# Editing a minibinder against a Reinekea CBS domain protein

Our target is a CBS domain-containing protein from Reinekea. The site we are looking at is an exposed strand, flanked by loops and a helix, with hydrophobic patches bordered by acidic side chains.

Here is the target: DKMLVKNIMTAKVYTVEATSSFTTMQAIFEREAFHHLLVEDQGLLLGVISDRDILKNISEQVRNDNLEFPQTLTAEDIMTTPVISVDQETPINTASILLLENNISCLPVVDADYNIDGILTWKDILRYHIYNT

And here is our starting minibinder, 64 residues long: MARARAEAELEKGRVTLHERFYPDGRLVVRIVDRDPDPDADRELFRELMRLVEAEEEAFRRALQ

Computed backbone of the complex, before any changes:
Amino acid sequence: DKMLVKNIMTAKVYTVEATSSFTTMQAIFEREAFHHLLVEDQGLLLGVISDRDILKNISEQVRNDNLEFPQTLTAEDIMTTPVISVDQETPINTASILLLENNISCLPVVDADYNIDGILTWKDILRYHIYNT
Amino acid sequence: MARARAEAELEKGRVTLHERFYPDGRLVVRIVDRDPDPDADRELFRELMRLVEAEEEAFRRALQ
Repeated sequence: DKMLVKNIMTAKVYTVEATSSFTTMQAIFEREAFHHLLVEDQGLLLGVISDRDILKNISEQVRNDNLEFPQTLTAEDIMTTPVISVDQETPINTASILLLENNISCLPVVDADYNIDGILTWKDILRYHIYNT
Repeated sequence: MARARAEAELEKGRVTLHERFYPDGRLVVRIVDRDPDPDADRELFRELMRLVEAEEEAFRRALQ
């Protein structure tokens, strides 16, 4: 009756380590058709990076005349915090309200120890509505 | 006051915020909601990011 996050989430999520370089993240975004990366520390959720975070940081580094940023700027330097996440057993309606009311585009999905299980995006929710209603 | 109503919803215990604070001042929140109530959820979640941002900022200030 009520659908849960685990039923529609994207389980194959790309993560990077907190120390991953800007160059590494840029290459991932250029190669893949998604807009978010999760940042982990030893497998545990630490932050979120969107392609917009990448663009914002490029602008900031150029304005500050820091042209070495591709090698020195890391995931933990640019990631978004605080992070709001949910678990697999979260009802989709709850997750939808979270996304809508906080004007955010994705929810990391974690277990009680903050191990990353996946990501939920508006694309996942839309796909569910199109194919299951 | 929207913030006060959001805080009142948290006090009811229906939605639990589990917080992980990192030593450098960053906060990760995990929401647990097993008894959803859409109207109450809208009241709480509309203010949620502001509440957690304030908590993170307060934590960072306490580290200094």

The binder's third strand pairs with target V83 and S85, while its helix runs from target I97 across to P82. Every structure and outcome here is computed, and none comes from an assay. At each step we compare a variant with the best design so far, the parent sequence. Edits are always to the binder.

## Step 1: R26->E, F45->Y, R46->F

Introduced together, R26->E, F45->Y and R46->F severely compromise predicted affinity. In the parent sequence, the arginines form salt bridges with target E76 and E101, and F45 rests on target T94, I97 and L98. The variant cannot be placed reliably, so we can only infer that losing two positive charges and adding a negative one suits this acidic surface poorly.

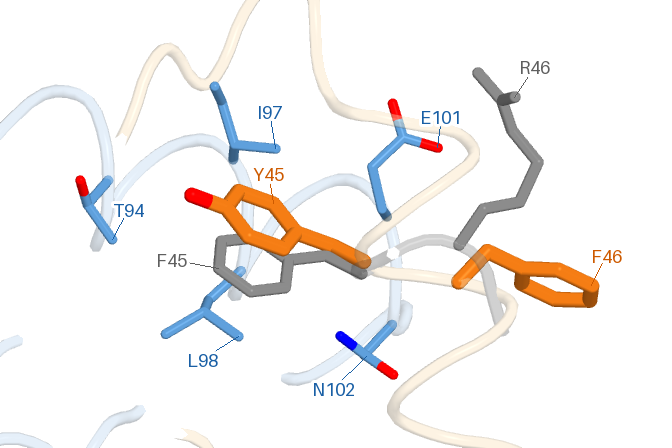
F45->Y and R46->F overlaid on the parent pose, old side chains gray and new orange, with target I97, L98 and E101 in blue. Here and below, any dashes link polar atoms that lie close in one sampled model; the description keeps to bonds found in a majority of the models.

## Step 2: A2->R, R42->P, F45->L

With A2->R, R42->P and F45->L, we expect a much weaker binder, and no dependable pose emerges. Binder A2 has no steady partner, while R42 and F45 both lean on target I97. Proline lacks the backbone hydrogen bond donor that a helix uses, which makes it a suspect, though these edits cannot be separated.

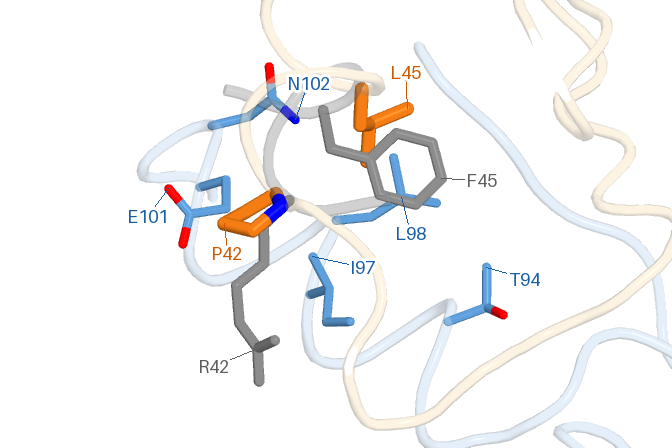
F45->L and R42->P overlaid on the parent pose, near target I97, L98 and E101.

## Step 3: D33->E, R46->Q, V52->I

It would seem that D33->E, R46->Q and V52->I leave predicted affinity far lower. Loop residue 33 keeps its hydrogen bond to target T94 but loses the packing. In the helix, glutamine turns the salt bridge with target E101 into a hydrogen bond, although binder R42 takes up the bridge. Isoleucine still meets target P82 and I84, yet binder L48 loses target I84, and two hydrogen bonds to target N102 disappear. Perhaps the helix sits differently.

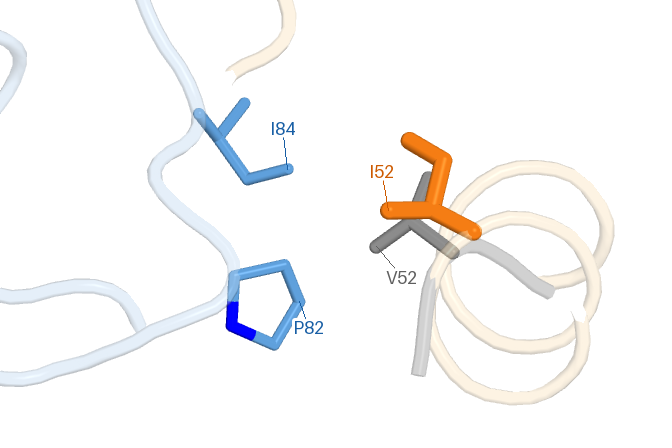
V52->I beside target P82 and I84.

## Step 4: R26->N

For R26->N, the computed verdict is inconsequential, so the parent sequence stays. This third-strand arginine bridges to target E76 and lies against M79 and T81. Asparagine reaches only T81, adding a hydrogen bond there, while binder R42 gains a salt bridge to target E101. The original bridge looks replaceable.

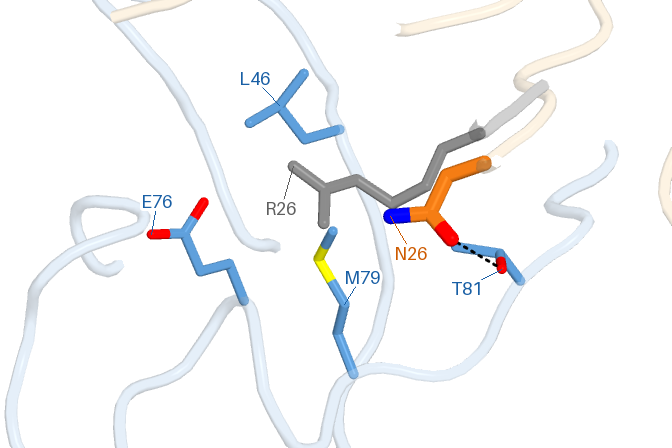
R26->N with target E76, M79 and T81.

## Step 5: R30->A, F45->L, L48->T

The R30->A, F45->L, L48->T variant is predicted to bind far more weakly than the parent sequence, with no trustworthy placement. All three side chains shrink: R30 from against target V110, A112 and Y114, F45 from the target helix, and L48 from target I84. That may surrender too much packing at once.

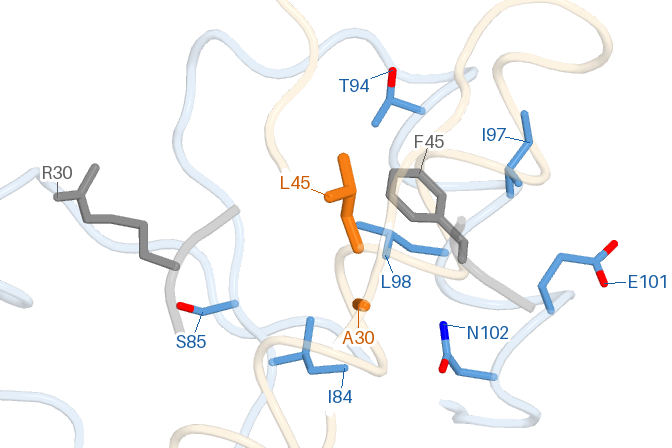
F45->L and R30->A overlaid on the parent pose, with target I84, S85, I97 and L98.

## Step 6: R20->G, L27->M, F45->K

Putting in R20->G, L27->M and F45->K greatly compromises modelled affinity and leaves the pose uncertain. Binder R20 ordinarily covers target Y114, and L27 meets target P82. Glycine could loosen the second strand, while lysine would bring a charge onto the target's hydrophobic I97 and L98.

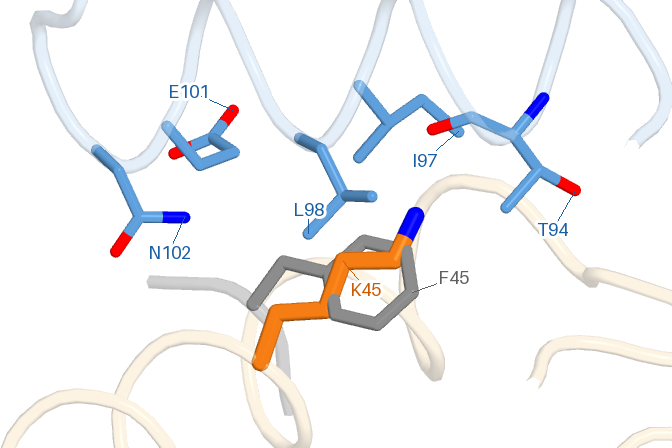
F45->K overlaid on the parent pose, near target T94, I97 and L98.

## Step 7: L27->F, R42->K, V52->R

L27->F, R42->K and V52->R make a much weaker predicted binder, whose position is unresolved. Binder L27 and V52 converge on target P82 from strand and helix, so enlarging both may crowd it. Lysine at 42, beside target I97, at least preserves the charge.

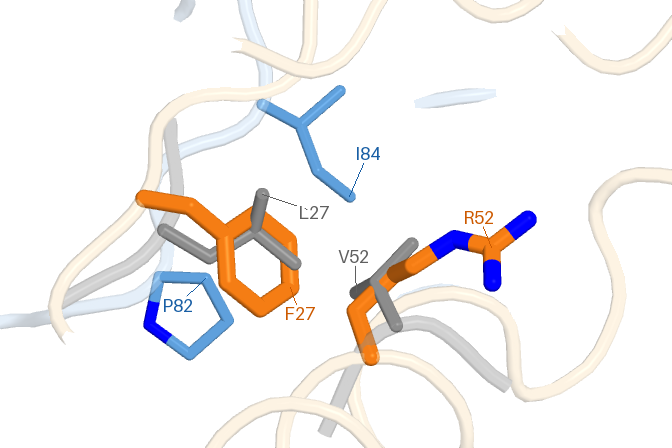
L27->F and V52->R with target P82 and I84.

## Step 8: A2->R, I31->V, E53->Y

A2->R, I31->V and E53->Y appear to leave predicted affinity higher, and we carry all three forward. Where alanine has no steady contact, R2 forms salt bridges with target D41 and E76, plus a backbone hydrogen bond to that aspartate. Valine keeps the pairing with target S85 and the contact with L98, and tyrosine, like glutamate, rests on target P82.

Elsewhere, binder V29 and M49 gain hydrophobic contacts, while L48 loses its own and the hydrogen bonds to target N102 go. Engaging the acidic patch is an attractive explanation, but no edit is isolated.

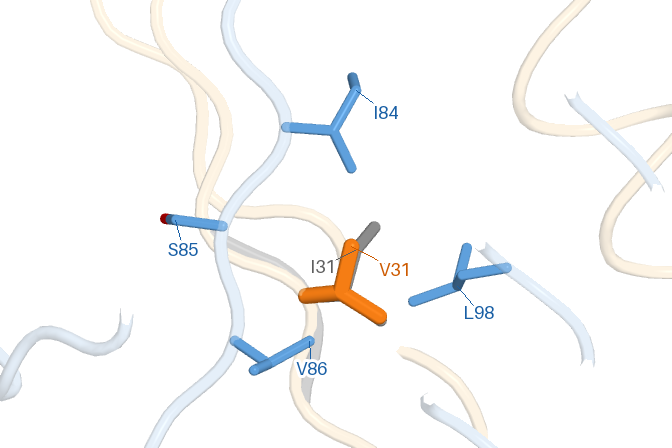
I31->V beside target I84, S85 and L98.

## Step 9: Y22->I, R26->W

For Y22->I with R26->W, the computed verdict is strongly detrimental. Second-strand residue 22 still touches target L46, and tryptophan adds target L46 and E76 to the arginine's current partners, M79 and T81. The contacts do not explain this loss.

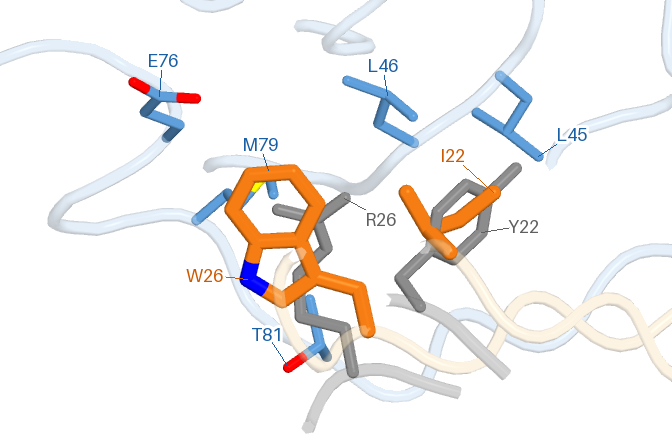
R26->W and Y22->I with target L46, E76, M79 and T81.

## Step 10: R26->S, P36->D

The R26->S, P36->D variant is a stronger predicted binder and becomes the parent sequence. Serine keeps target T81 and releases M79. In the loop before the binder's helix, proline touches only target P91, whereas aspartate also reaches target K2 and hydrogen bonds to N93. An acid plausibly suits that lysine and amide, although serine may contribute too.

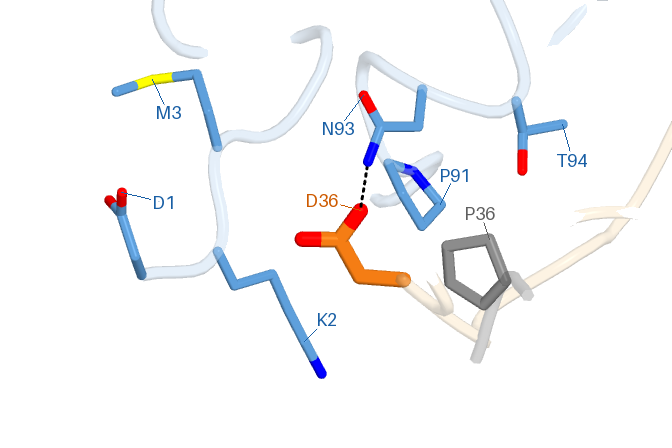
P36->D among target K2, P91 and N93.

## Step 11: R2->Y, V29->G, E56->K

Introduced into the binder, R2->Y, V29->G and E56->K sharply reduce expected affinity, and no reliable complex emerges. Tyrosine cannot keep the salt bridge to target E76. Glycine may destabilize the strand pairing with target V83 and S85, and lysine replaces a helix glutamate that hydrogen bonds to target T81.

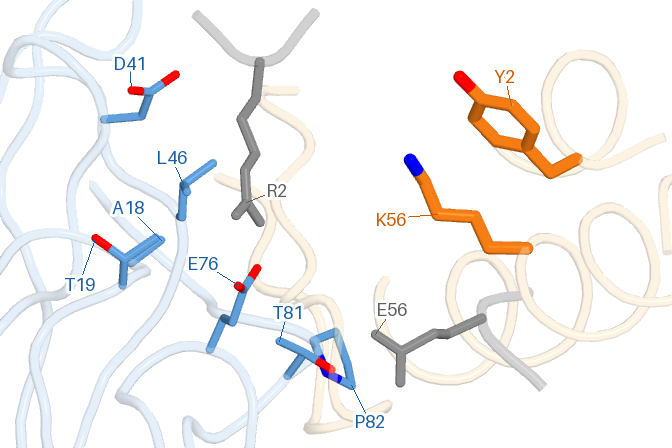
R2->Y and E56->K overlaid on the parent pose, with target D41, E76, T81 and P82.

## Step 12: L27->M, V29->H, E56->I

With L27->M, V29->H and E56->I, we have a far weaker modelled binder. The strand pairing survives, and histidine still touches target I84, but residue 56 loses target T81. Binder R2, M49 and V52 also lose packing against target D41, L98 and P82, respectively. Possibly the bulkier histidine displaces the helix.

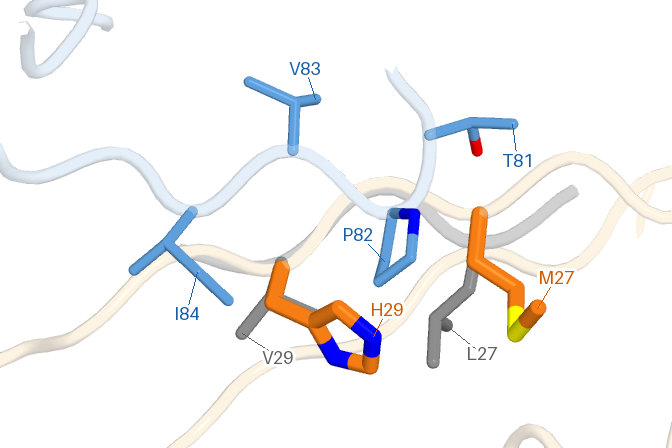
V29->H and L27->M along target T81 to I84.

## Step 13: D24->L, R42->W, F45->Y

It seems that D24->L, R42->W and F45->Y leave computed affinity much lower, without a credible pose. Loop residue D24 only grazes target M79, so suspicion falls on the helix. There, tryptophan forfeits the salt bridge to target E101, and tyrosine may push a hydroxyl into hydrophobic packing.

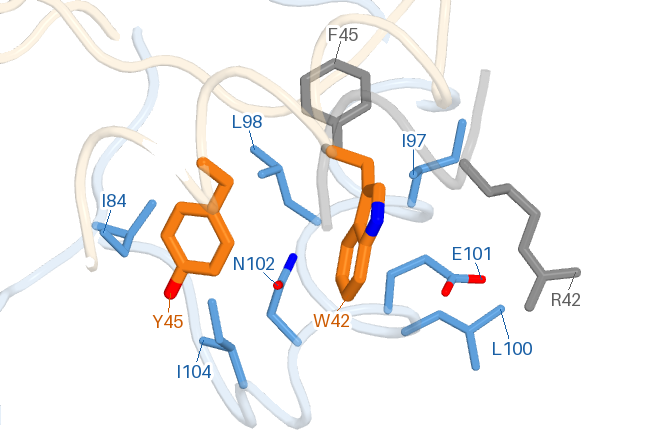
R42->W and F45->Y overlaid on the parent pose, near target I97, L98 and E101.

## Step 14: D24->A, S26->D

For D24->A and S26->D, the prediction is strongly detrimental, and the binder's placement is uncertain. The old contacts, with target M79 and T81, are modest. Aspartate at 26 might be repelled by target E76, or alanine might upset the turn between the binder's strands.

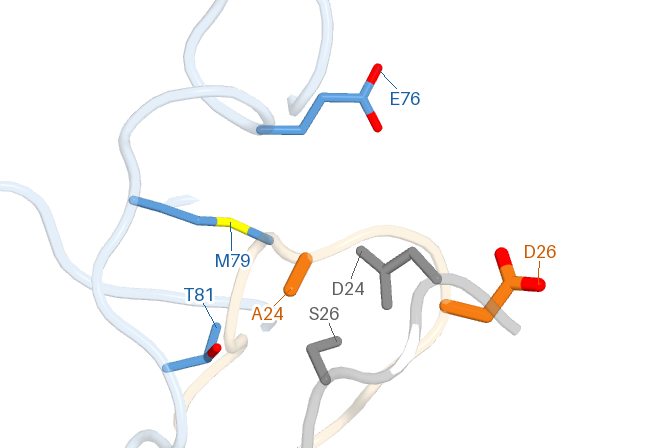
S26->D and D24->A overlaid on the parent pose, near target E76, M79 and T81.

## Step 15: F45->L

The F45->L variant is about the same as the parent sequence in predicted binding, so we keep phenylalanine. Leucine loses target T94 but holds I97 and L98, suggesting that hydrophobic cover matters more than an aromatic ring. This points toward the accompanying edits in steps 2 and 5, although the parent sequence has since changed.

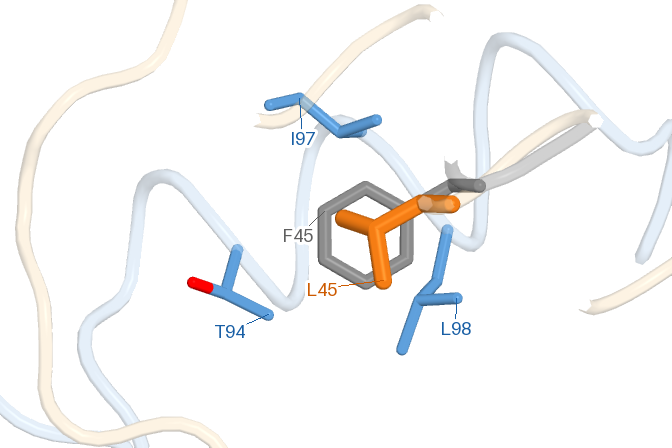
F45->L against target T94, I97 and L98.

## Step 16: S26->V, V28->G

Introducing S26->V and V28->G heavily compromises predicted affinity. Valine at 26 adds target M79 to T81. Binder V28, however, nestles among target L45, L46, V83 and Y114, and glycine merely brushes the last two. An emptied pocket and a floppier strand are the likely costs.

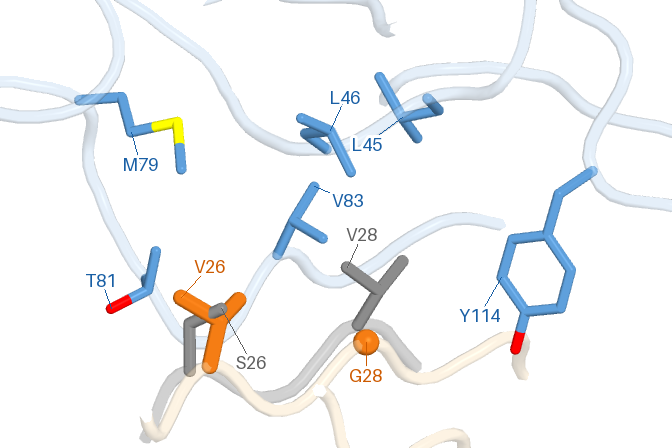
V28->G and S26->V with target L45, L46, T81, V83 and Y114.

## Step 17: R2->K, R20->N, E56->H

R2->K, R20->N and E56->H give a binder predicted to be about equally effective, and the parent sequence stays. Residue 2 trades target D41, L46 and E76 for L44, while binder R3 bridges to target D41, perhaps compensating. Asparagine still touches target Y114. Histidine keeps the packing on target T81 and P82 without the hydrogen bond.

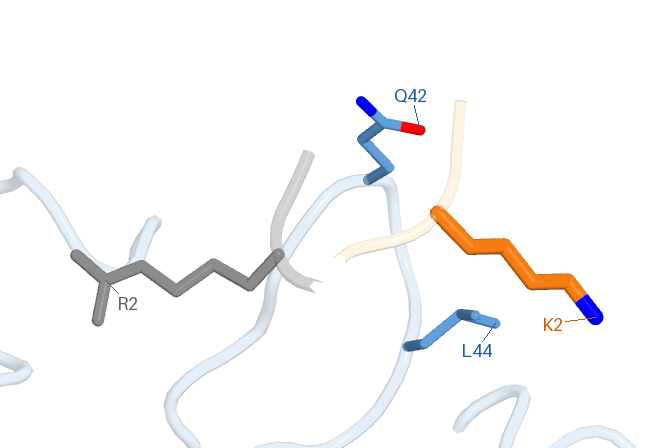
R2->K near target Q42 and L44, with the old binder overlaid on the new pose.

## Step 18: E56->H

On its own, E56->H would seem to leave predicted affinity higher, and we keep it. Histidine lies against target T81 and P82, though both residue 56 and binder R60 lose their hydrogen bonds to T81. Binder L27 gains a backbone hydrogen bond to that threonine, and binder D41 meets target I97. The binder may simply seat better, a benefit apparently offset by the other edits in step 17.

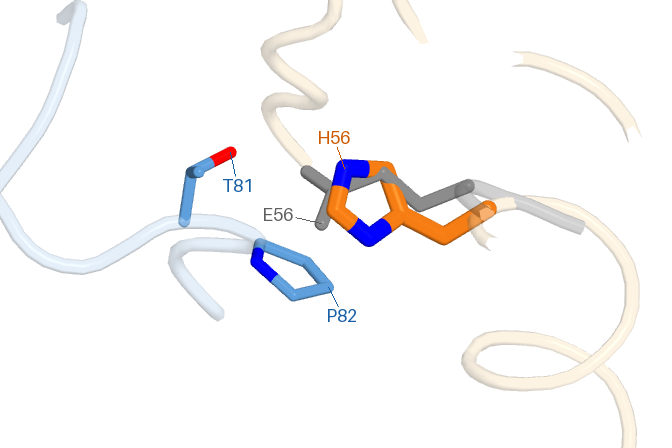
E56->H beside target T81 and P82.

## A2->R, R26->S, I31->V, P36->D, E53->Y and E56->H together

That last variant is our best overall. It is predicted to bind far better than the start, with a confidently modelled interface.

Here is its sequence: MRRARAEAELEKGRVTLHERFYPDGSLVVRVVDRDDDPDADRELFRELMRLVYAEHEAFRRALQ

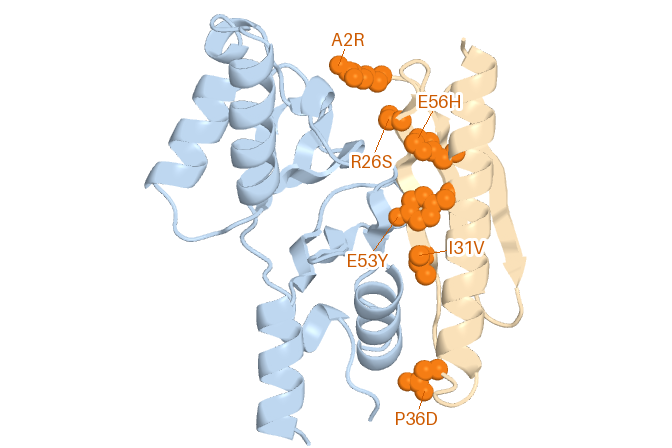
The final complex, target pale blue and binder pale orange, with side chains that differ from the start as orange spheres.

So what does this target want? The predictions favor a binder strand whose residues 27, 29 and 31 pair with target V83 and S85. Its side chains are aliphatic, with valine at 28 filling the pocket by target L46 and Y114. Alongside, the binder's helix supplies phenylalanine or leucine at 45 for target I97 and L98, methionine at 49 for target I84, and V52, Y53 and H56 around target P82. Only that histidine has a benefit shown in isolation.

Around the rim, the predictions favor complementary charges: arginine at 2 for target D41 and E76, arginines at 42 and 46 for target E101, and aspartate at 36 for target K2 and N93. Position 26 can be small and polar.

They disfavor variants with glycine in the strands, proline in the helix, an acid at 26, tyrosine or lysine at 45, or extra bulk at 27, 29 and 52. Each of those warnings comes from combined edits, so treat it as an inference. Overall, the predictions favor preserving the paired strand and its snug hydrophobic neighbors, and seeking gains around the edges.